# A nanobody against a Nocardia DUF732 protein

Our target is a DUF732 domain-containing protein from Nocardia, possibly just one domain of it.

Target sequence: MVSAPSATAVTVSRFISCVTTEAPGTTAHPENSGLGPASQTTCGEFRKLDIEGEKSLMDRILAENPGSKFDGSPNVALGTAKLVCLSKSEADKPVAVAIGMVTE

The site is mostly helical, with a hydrophobic patch bordered by charged side chains. We approach it with a nanobody, numbering both chains sequentially.

Starting nanobody: QVQLVESGGGLVQAGDSLTLSCAASGRTDSIYAMGWFRQHPGKEREFVASIFWRSGSTYYADSVKGRFTISRDDVKNMVYLQMNSLKPEDTAVYYCAALAPERIGGREYRTPYWGQGTQVTVSS

The predicted pose of the binder on its target:
Amino acid sequence: MVSAPSATAVTVSRFISCVTTEAPGTTAHPENSGLGPASQTTCGEFRKLDIEGEKSLMDRILAENPGSKFDGSPNVALGTAKLVCLSKSEADKPVAVAIGMVTE
Amino acid sequence: QVQLVESGGGLVQAGDSLTLSCAASGRTDSIYAMGWFRQHPGKEREFVASIFWRSGSTYYADSVKGRFTISRDDVKNMVYLQMNSLKPEDTAVYYCAALAPERIGGREYRTPYWGQGTQVTVSS
């Protein structure tokens, strides 16, 4: 009575094969030092959003930057961002940088 | 539709103070925020100050912080920019801006409205 067929359990568990086979987002822009994905959104991109898009994005930016000067004040962050991002010279700058939420 | 008219610009000397005014008319009951911008000769328009209409919160560009103050009179629908300790580098055309809702294609946007500008010149 032998009952232990060695299941050919290939246990290469230390090889993390769950690699990033999926290209994330496909938007190629420089990952600034520590900016999360939402925080990389530029003023130019932000200006094109409707109110729901602006709100959704800012909520994500605030979540990526806890403790910022706009923490707990999403409407102030939104109004400030919308006004500051009207400057065409800010178009390529991340919104979070342009309004002084993060120092880059 | 919101219409904005700036006033109060002029020629002053370094160290002087000056107050700019912006009168809003039209559908002003829906304004989210108002602000001031300036355009130096040969440069792009840059942000100066903003005020959020409901909360009264303010935000300033670093170059004017401590010298300029934005305020409002919500009864008259006026926004003011008090400019103190003026420097020659403050010379610019100053523009008032307002954000108000506009519905386009079933979506609502914060649409900017601009005044035509008022010239401020600071001589040394």
């Amino acid at each position: 009575m032998v009952s232990a067929p060695s299941a050919t359990a290939v246990t290469v568990s230390r090889f993390i094969s769950c690699v990033t086979t999926e290209a994330p987002g496909t938007t190629a822009h420089p990952e600034n030092s520590g900016l999360g994905p939402a925080s990389q959104t530029t003023c130019g991109e932000f200006r094109k959003l409707d109110i729901e898009g602006e709100k959704s994005l800012m909520d994500r930016i605030l979540a990526e930057n806890p403790g910022s000067k706009f923490d707990g004040s999403p409407n102030v962050a939104l109004g400030t961002a919308k006004l500051v991002c009207l400057s065409k010279s800010e178009a390529d700058k991340p919104v979070a940088v342009a309004i002084g939420m993060v120092t880059e | 539709q919101v219409q904005l008219v700036e006033s109060g610009g002029g020629l002053v000397q370094a160290g002087d103070s000056l107050t700019l005014s912006c009168a809003a008319s039209g559908r002003t009951d829906s304004i989210y925020a108002m602000g001031w911008f300036r355009q130096h000769p040969g440069k792009e328009r840059e942000f100066v100050a903003s005020i959020f209409w409901r909360s009264g919160s303010t935000y300033y560009a670093d170059s004017v912080k401590g010298r300029f103050t934005i305020s409002r009179d919500d009864v008259k629908n006026m926004v003011y920019l008090q400019m103190n300790s003026l420097k020659p580098e403050d010379t610019a055309v100053y523009y008032c801006a307002a954000l108000a809702p506009e519905r386009i294609g079933g979506r609502e946007y914060r649409t900017p409205y601009w005044g035509q500008g008022t010239q401020v010149t600071v001589s040394s």

Every structure and every change in binding we discuss is computed, and none is measured.

At the outset, the binder's Phe37, Phe47, Pro112 and Trp114 cover the target's Leu83, Val84 and Leu86. CDR2 lies along the same helix, while CDR3 reaches the target's Leu49, Asp50, Ile51, Glu54 and Lys82. Each trial mutates the best design so far and is compared with it.

## L99D

The binder bearing L99D is predicted to stick far worse. Its CDR3 Leu99 rests against the target's Lys82 and Leu83, and with aspartate no reliable pose emerges. Perhaps these particular surroundings cannot accommodate a charge.

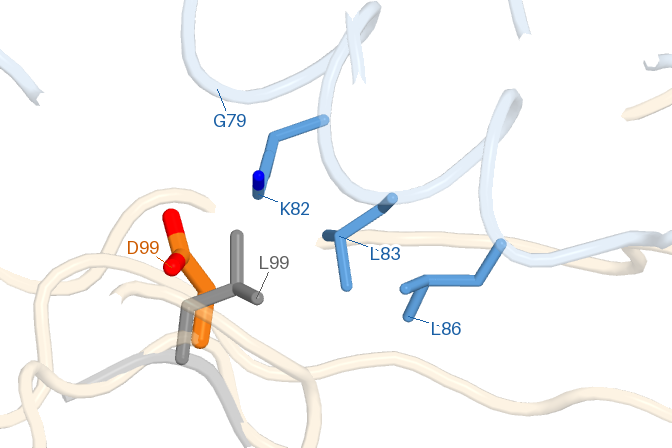
L99D overlaid on the earlier pose by target Lys82 and Leu83, with the old side chain gray, the new one orange and target residues blue. Dashes in these pictures mark polar contacts in a single prediction; the description keeps to bonds found in a majority of the models.

## R110S

Introduced into CDR3, R110S improves the predicted affinity. Arginine lay against the target's Ile51 and Lys82 and formed a salt bridge with Glu54. Serine hydrogen-bonds to both Glu54 and Lys82, and the binder's Tyr32 also bonds to Lys82. A small hydroxyl, able to donate and accept, plausibly suits these opposite charges. We keep it.

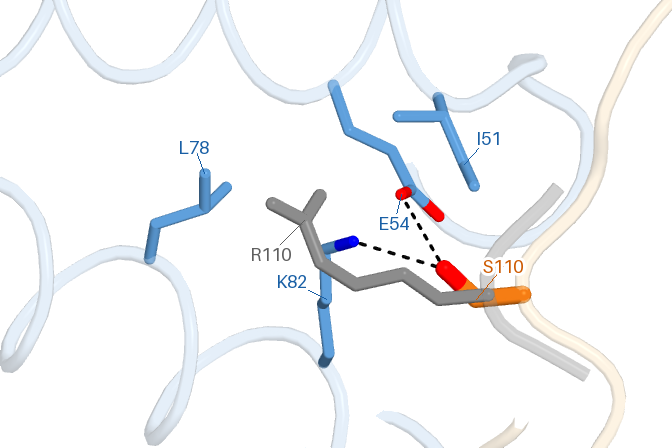
R110S with target Ile51, Glu54 and Lys82.

## F52Y + S57A + S110V

If you make F52Y + S57A + S110V, predicted binding goes down. In CDR2, residue 52 shifts from the target's Gly79 to Asn75 and Val76, and Ala57 settles against Val76. Valine at 110 adds packing but gives up serine's side-chain hydrogen bonds, a possible cost we cannot isolate.

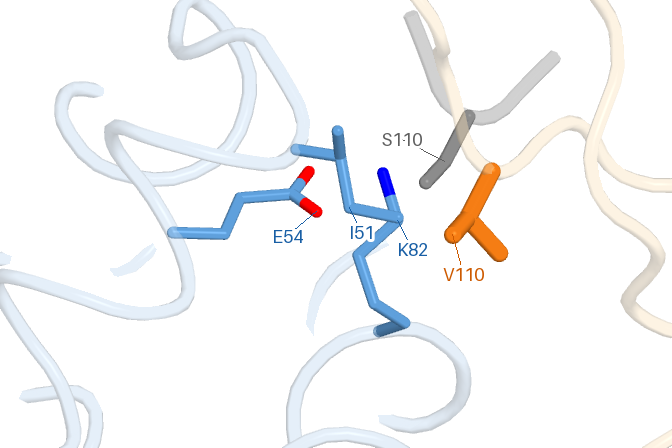
S110V with target Ile51, Glu54 and Lys82.

## P112R

The binder is altered by P112R, and its modelled grip loosens sharply. This CDR3 proline sits against the target's Leu86; arginine yields no dependable pose. A long, charged chain probably suits that hydrophobic spot poorly.

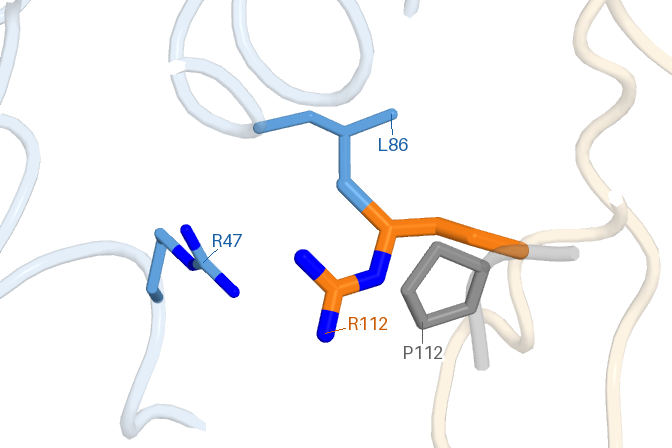
P112R with target Arg47 and Leu86.

## L99N + S110D

With L99N + S110D, the binder is expected to stick far worse, and no convincing complex forms. Asparagine removes leucine's hydrophobic contact with the target's Leu83, while aspartate could repel its Glu54. Either might contribute.

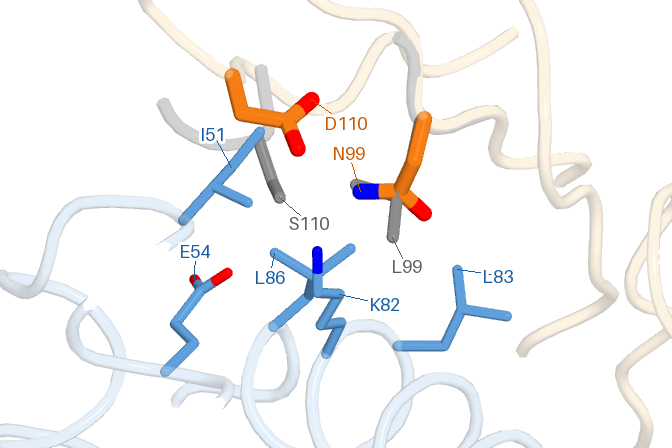
L99N + S110D overlaid on the earlier pose, with target Glu54, Lys82 and Leu83.

## L99M + E108R + S110T

Together, L99M + E108R + S110T compromise the computed affinity. Yet methionine extends leucine's packing to the target's Leu86, Arg108 retains the backbone bond to its Ile51, and threonine preserves serine's hydrogen bonds. The contacts don't explain this decline.

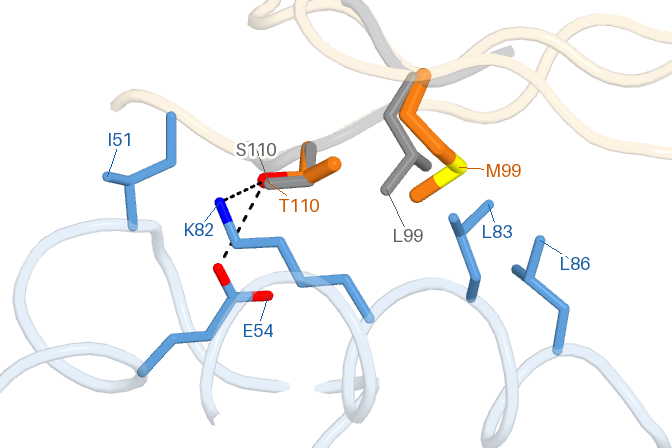
L99M and S110T with target Glu54, Lys82, Leu83 and Leu86.

## M34V + P101W

Make M34V + P101W, and predicted binding goes up. Residue 34, in CDR1, only grazes the target's Leu83 before and after. Residue 101, in CDR3, trades a glancing contact with target Ile51 for one with Lys55. Meanwhile the binder's Tyr59 gains hydrogen bonds to the target backbone at Ala98 and Gly100, so the benefit may be indirect. Both mutations stay.

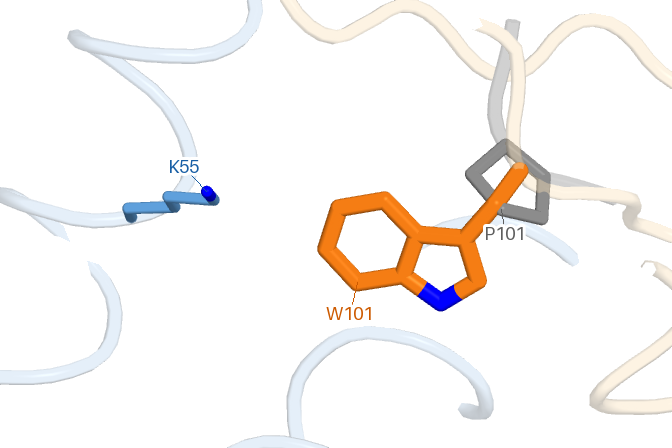
P101W near target Lys55, with the old binder overlaid on the new pose.

## F52I + L99D + Y109W

Next comes F52I + L99D + Y109W, and the modelled grip tightens. Ile52 keeps phenylalanine's contacts with the target's Val76 and Gly79, and Trp109 lies against its Leu49 and Asp50, where tyrosine had no stable hold. Asp99 forms a salt bridge with target Lys82, while the binder's Ala33 takes up contact with Leu83.

Remember that L99D alone was strongly unfavorable in the starting design, so its context evidently matters. We carry all three forward without crediting any one.

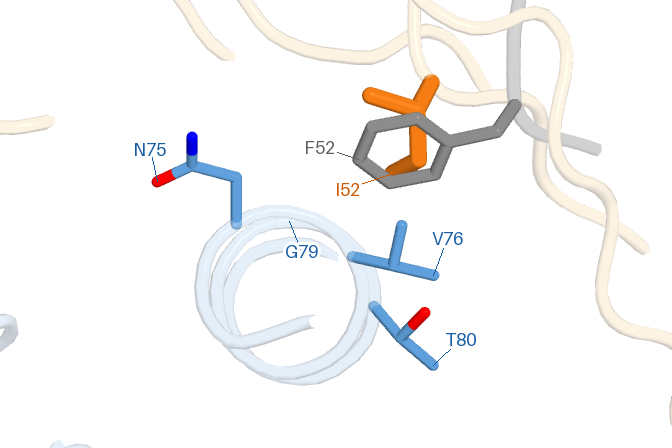
F52I with target Asn75, Val76 and Gly79.

## Y32D + Y59P

The binder bearing Y32D + Y59P is predicted to stick far worse. In CDR1, Tyr32 hydrogen-bonded to the target's Asn75 and leaned on Leu78 and Lys82; aspartate offers only a salt bridge to Lys82. In CDR2, Tyr59 spanned the target's Thr80, Val84 and Ile99 and bonded to its backbone; proline touches only Thr80. Both losses could matter.

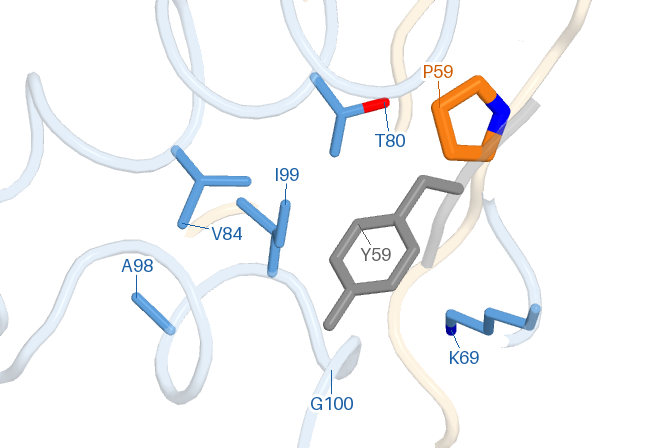
Y59P with target Thr80, Val84, Ala98 and Ile99.

## Y32F + I52A

Introducing Y32F + I52A lowers the expected affinity. Lacking a hydroxyl, Phe32 loses the bonds to the target's Asn75 and rests on Ile51 and Lys82. Alanine at 52 seems too short to reach target Val76 and Gly79.

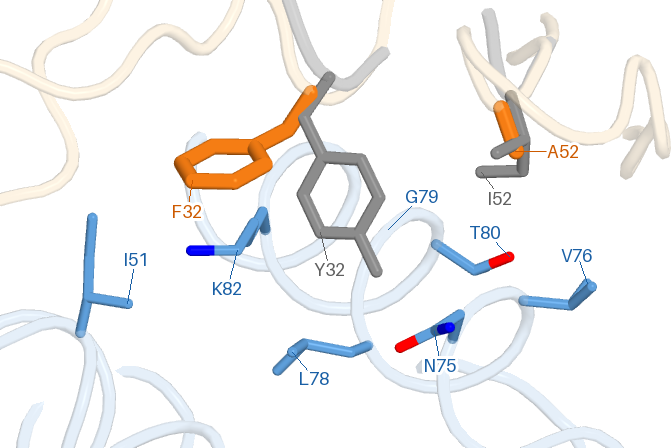
Y32F + I52A with target Asn75, Val76, Gly79 and Lys82.

## S55A + S110N

If you make S55A + S110N, computed binding drops steeply. Residue 55, in CDR2, loses a marginal contact with the target's Val76, and the binder's Ile52 leaves Val76 too. Asn110 still bonds to target Glu54 and Lys82, so the contacts hardly explain a fall this large.

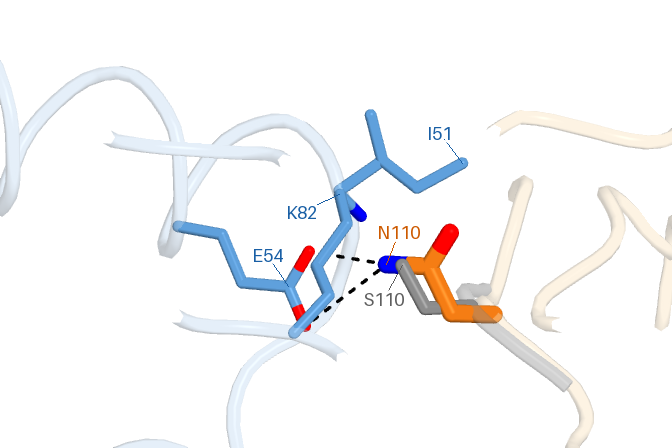
S110N with target Ile51, Glu54 and Lys82.

## Y59L

Altered by Y59L alone, the binder has a much looser predicted grip. Leucine touches the target's Thr80 but loses Val84, Ile99 and the backbone hydrogen bonds. We can infer that hydrophobic bulk alone does not replace tyrosine here.

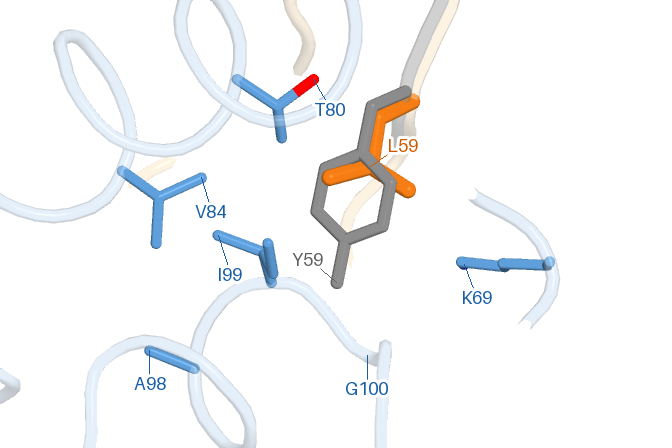
Y59L with target Thr80, Val84, Ala98 and Ile99.

## A33V + Y59K

The binder with A33V + Y59K is modelled as sticking far worse. Val33 keeps the target's Leu83 and adds Gly79. Lys59 abandons tyrosine's partners for target Phe70 and Val76 and approaches Lys69, which likely repels it. Several framework contacts also disappear.

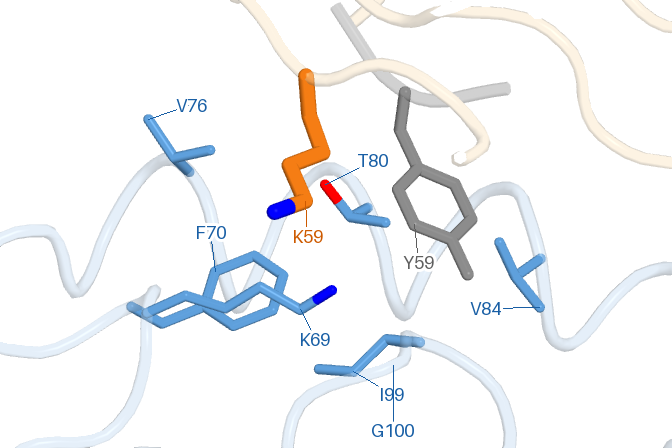
Y59K with target Lys69, Phe70 and Val76.

## Y59L + R107N

Combined, Y59L + R107N severely compromise the predicted affinity. Leu59 again holds only the target's Thr80, and CDR3 residue 107 loses its salt bridge to target Asp50. Since Y59L was already costly, we learn little about R107N.

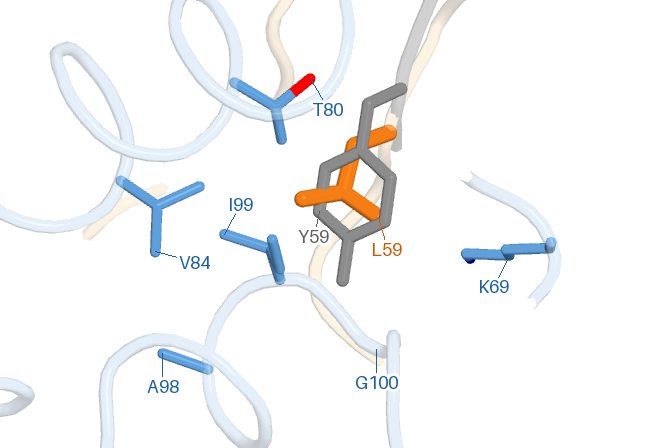
Y59L with target Thr80, Val84 and Ile99.

## S55V + Y59N + S110W

Make S55V + Y59N + S110W, and expected binding plunges, with no trustworthy pose. Tyrosine's broad contact is gone, and tryptophan may crowd the target's Glu54 and Lys82, but we cannot apportion the effect.

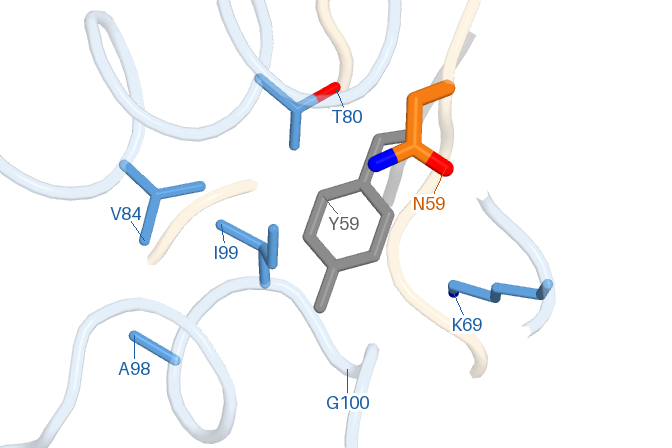
Y59N with target Thr80, Val84 and Ile99.

## G35K + S55Q

With G35K + S55Q, the computed grip loosens greatly, and the pose is again uncertain. The binder's Gly35 and Ser55 only brushed the target's Leu83 and Val76, respectively. Lysine may find no room beside that hydrophobic leucine, though glutamine could contribute.

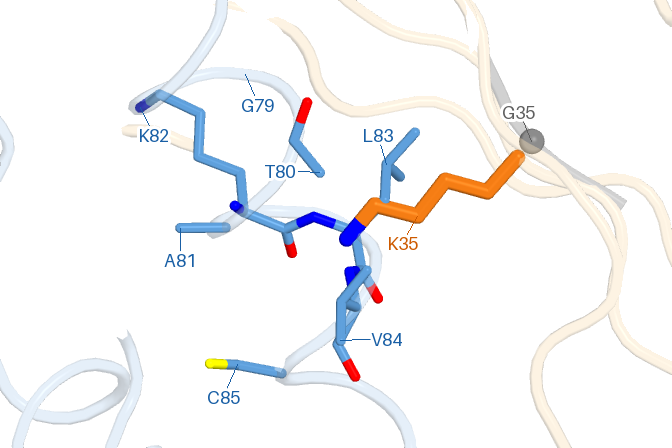
G35K overlaid on the earlier pose, with target Lys82, Leu83 and Val84.

## Y32K + I52L

The binder bearing Y32K + I52L is predicted to stick less well. Leu52 preserves the contacts with the target's Val76 and Gly79, whereas Lys32 keeps none of tyrosine's. That makes position 32 the likelier cause.

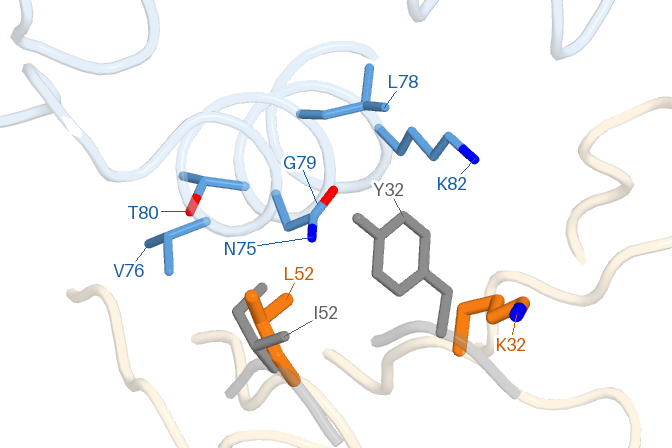
Y32K + I52L with target Asn75, Val76, Gly79 and Lys82.

## Y59T + E108R

Introduced together, Y59T + E108R improve the predicted affinity. Threonine gives up tyrosine's reach but hydrogen-bonds to the target's Thr80, which leucine and proline merely touched. Arg108 keeps glutamate's packing and backbone bond with target Ile51, and its positive charge might suit nearby Asp50 and Glu54. Either mutation could be responsible, and both stay.

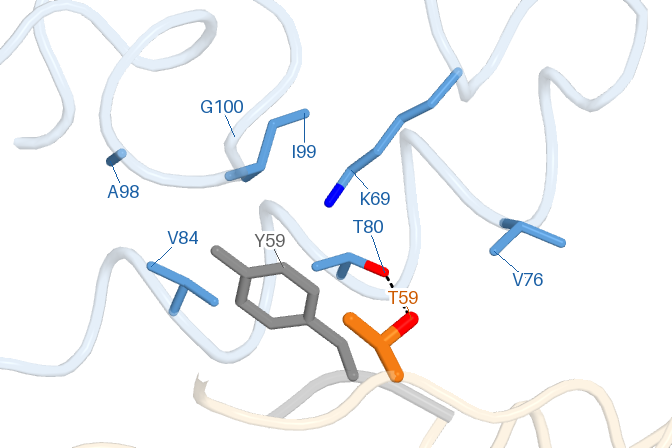
Y59T with target Thr80, Val84 and Ile99.

## What this target wants

That last design is our best overall, carrying M34V + F52I + Y59T + L99D + P101W + E108R + Y109W + R110S. Its interface is modelled with confidence, and its predicted binding far exceeds the starting design's.

Final nanobody: QVQLVESGGGLVQAGDSLTLSCAASGRTDSIYAVGWFRQHPGKEREFVASIIWRSGSTTYADSVKGRFTISRDDVKNMVYLQMNSLKPEDTAVYYCAADAWERIGGRRWSTPYWGQGTQVTVSS

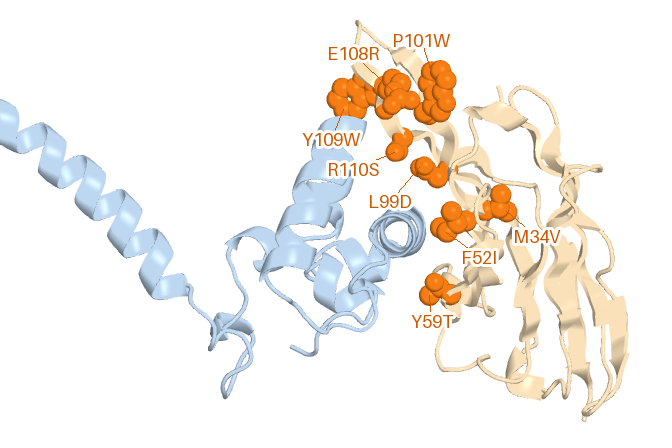
The final complex, with the target pale blue, the binder pale orange and side chains differing from the start as orange spheres.

The predictions favor hydrophobic cover for the target's Leu83, Val84 and Leu86, supplied by the binder's Ala33, Phe37, Phe47, Pro112 and Trp114. Isoleucine at 52 fits against target Val76 and Gly79.

Around that patch, they favor well-placed polar groups: the binder's Tyr32 for target Asn75, Ser110 between Glu54 and Lys82, and, in the right context, Asp99 against Lys82. Binder position 59 does best with a hydroxyl, as tyrosine or as threonine accompanied by Arg108. In CDR3, Arg107 pairs with target Asp50, Trp109 covers Leu49, and the backbone of 108 holds Ile51.

They disfavor arginine at 112 and leucine at 59. Less certainly, because these changes came with others, they argue against lysine at 35 or 59 and against replacing Tyr32 or Ser110.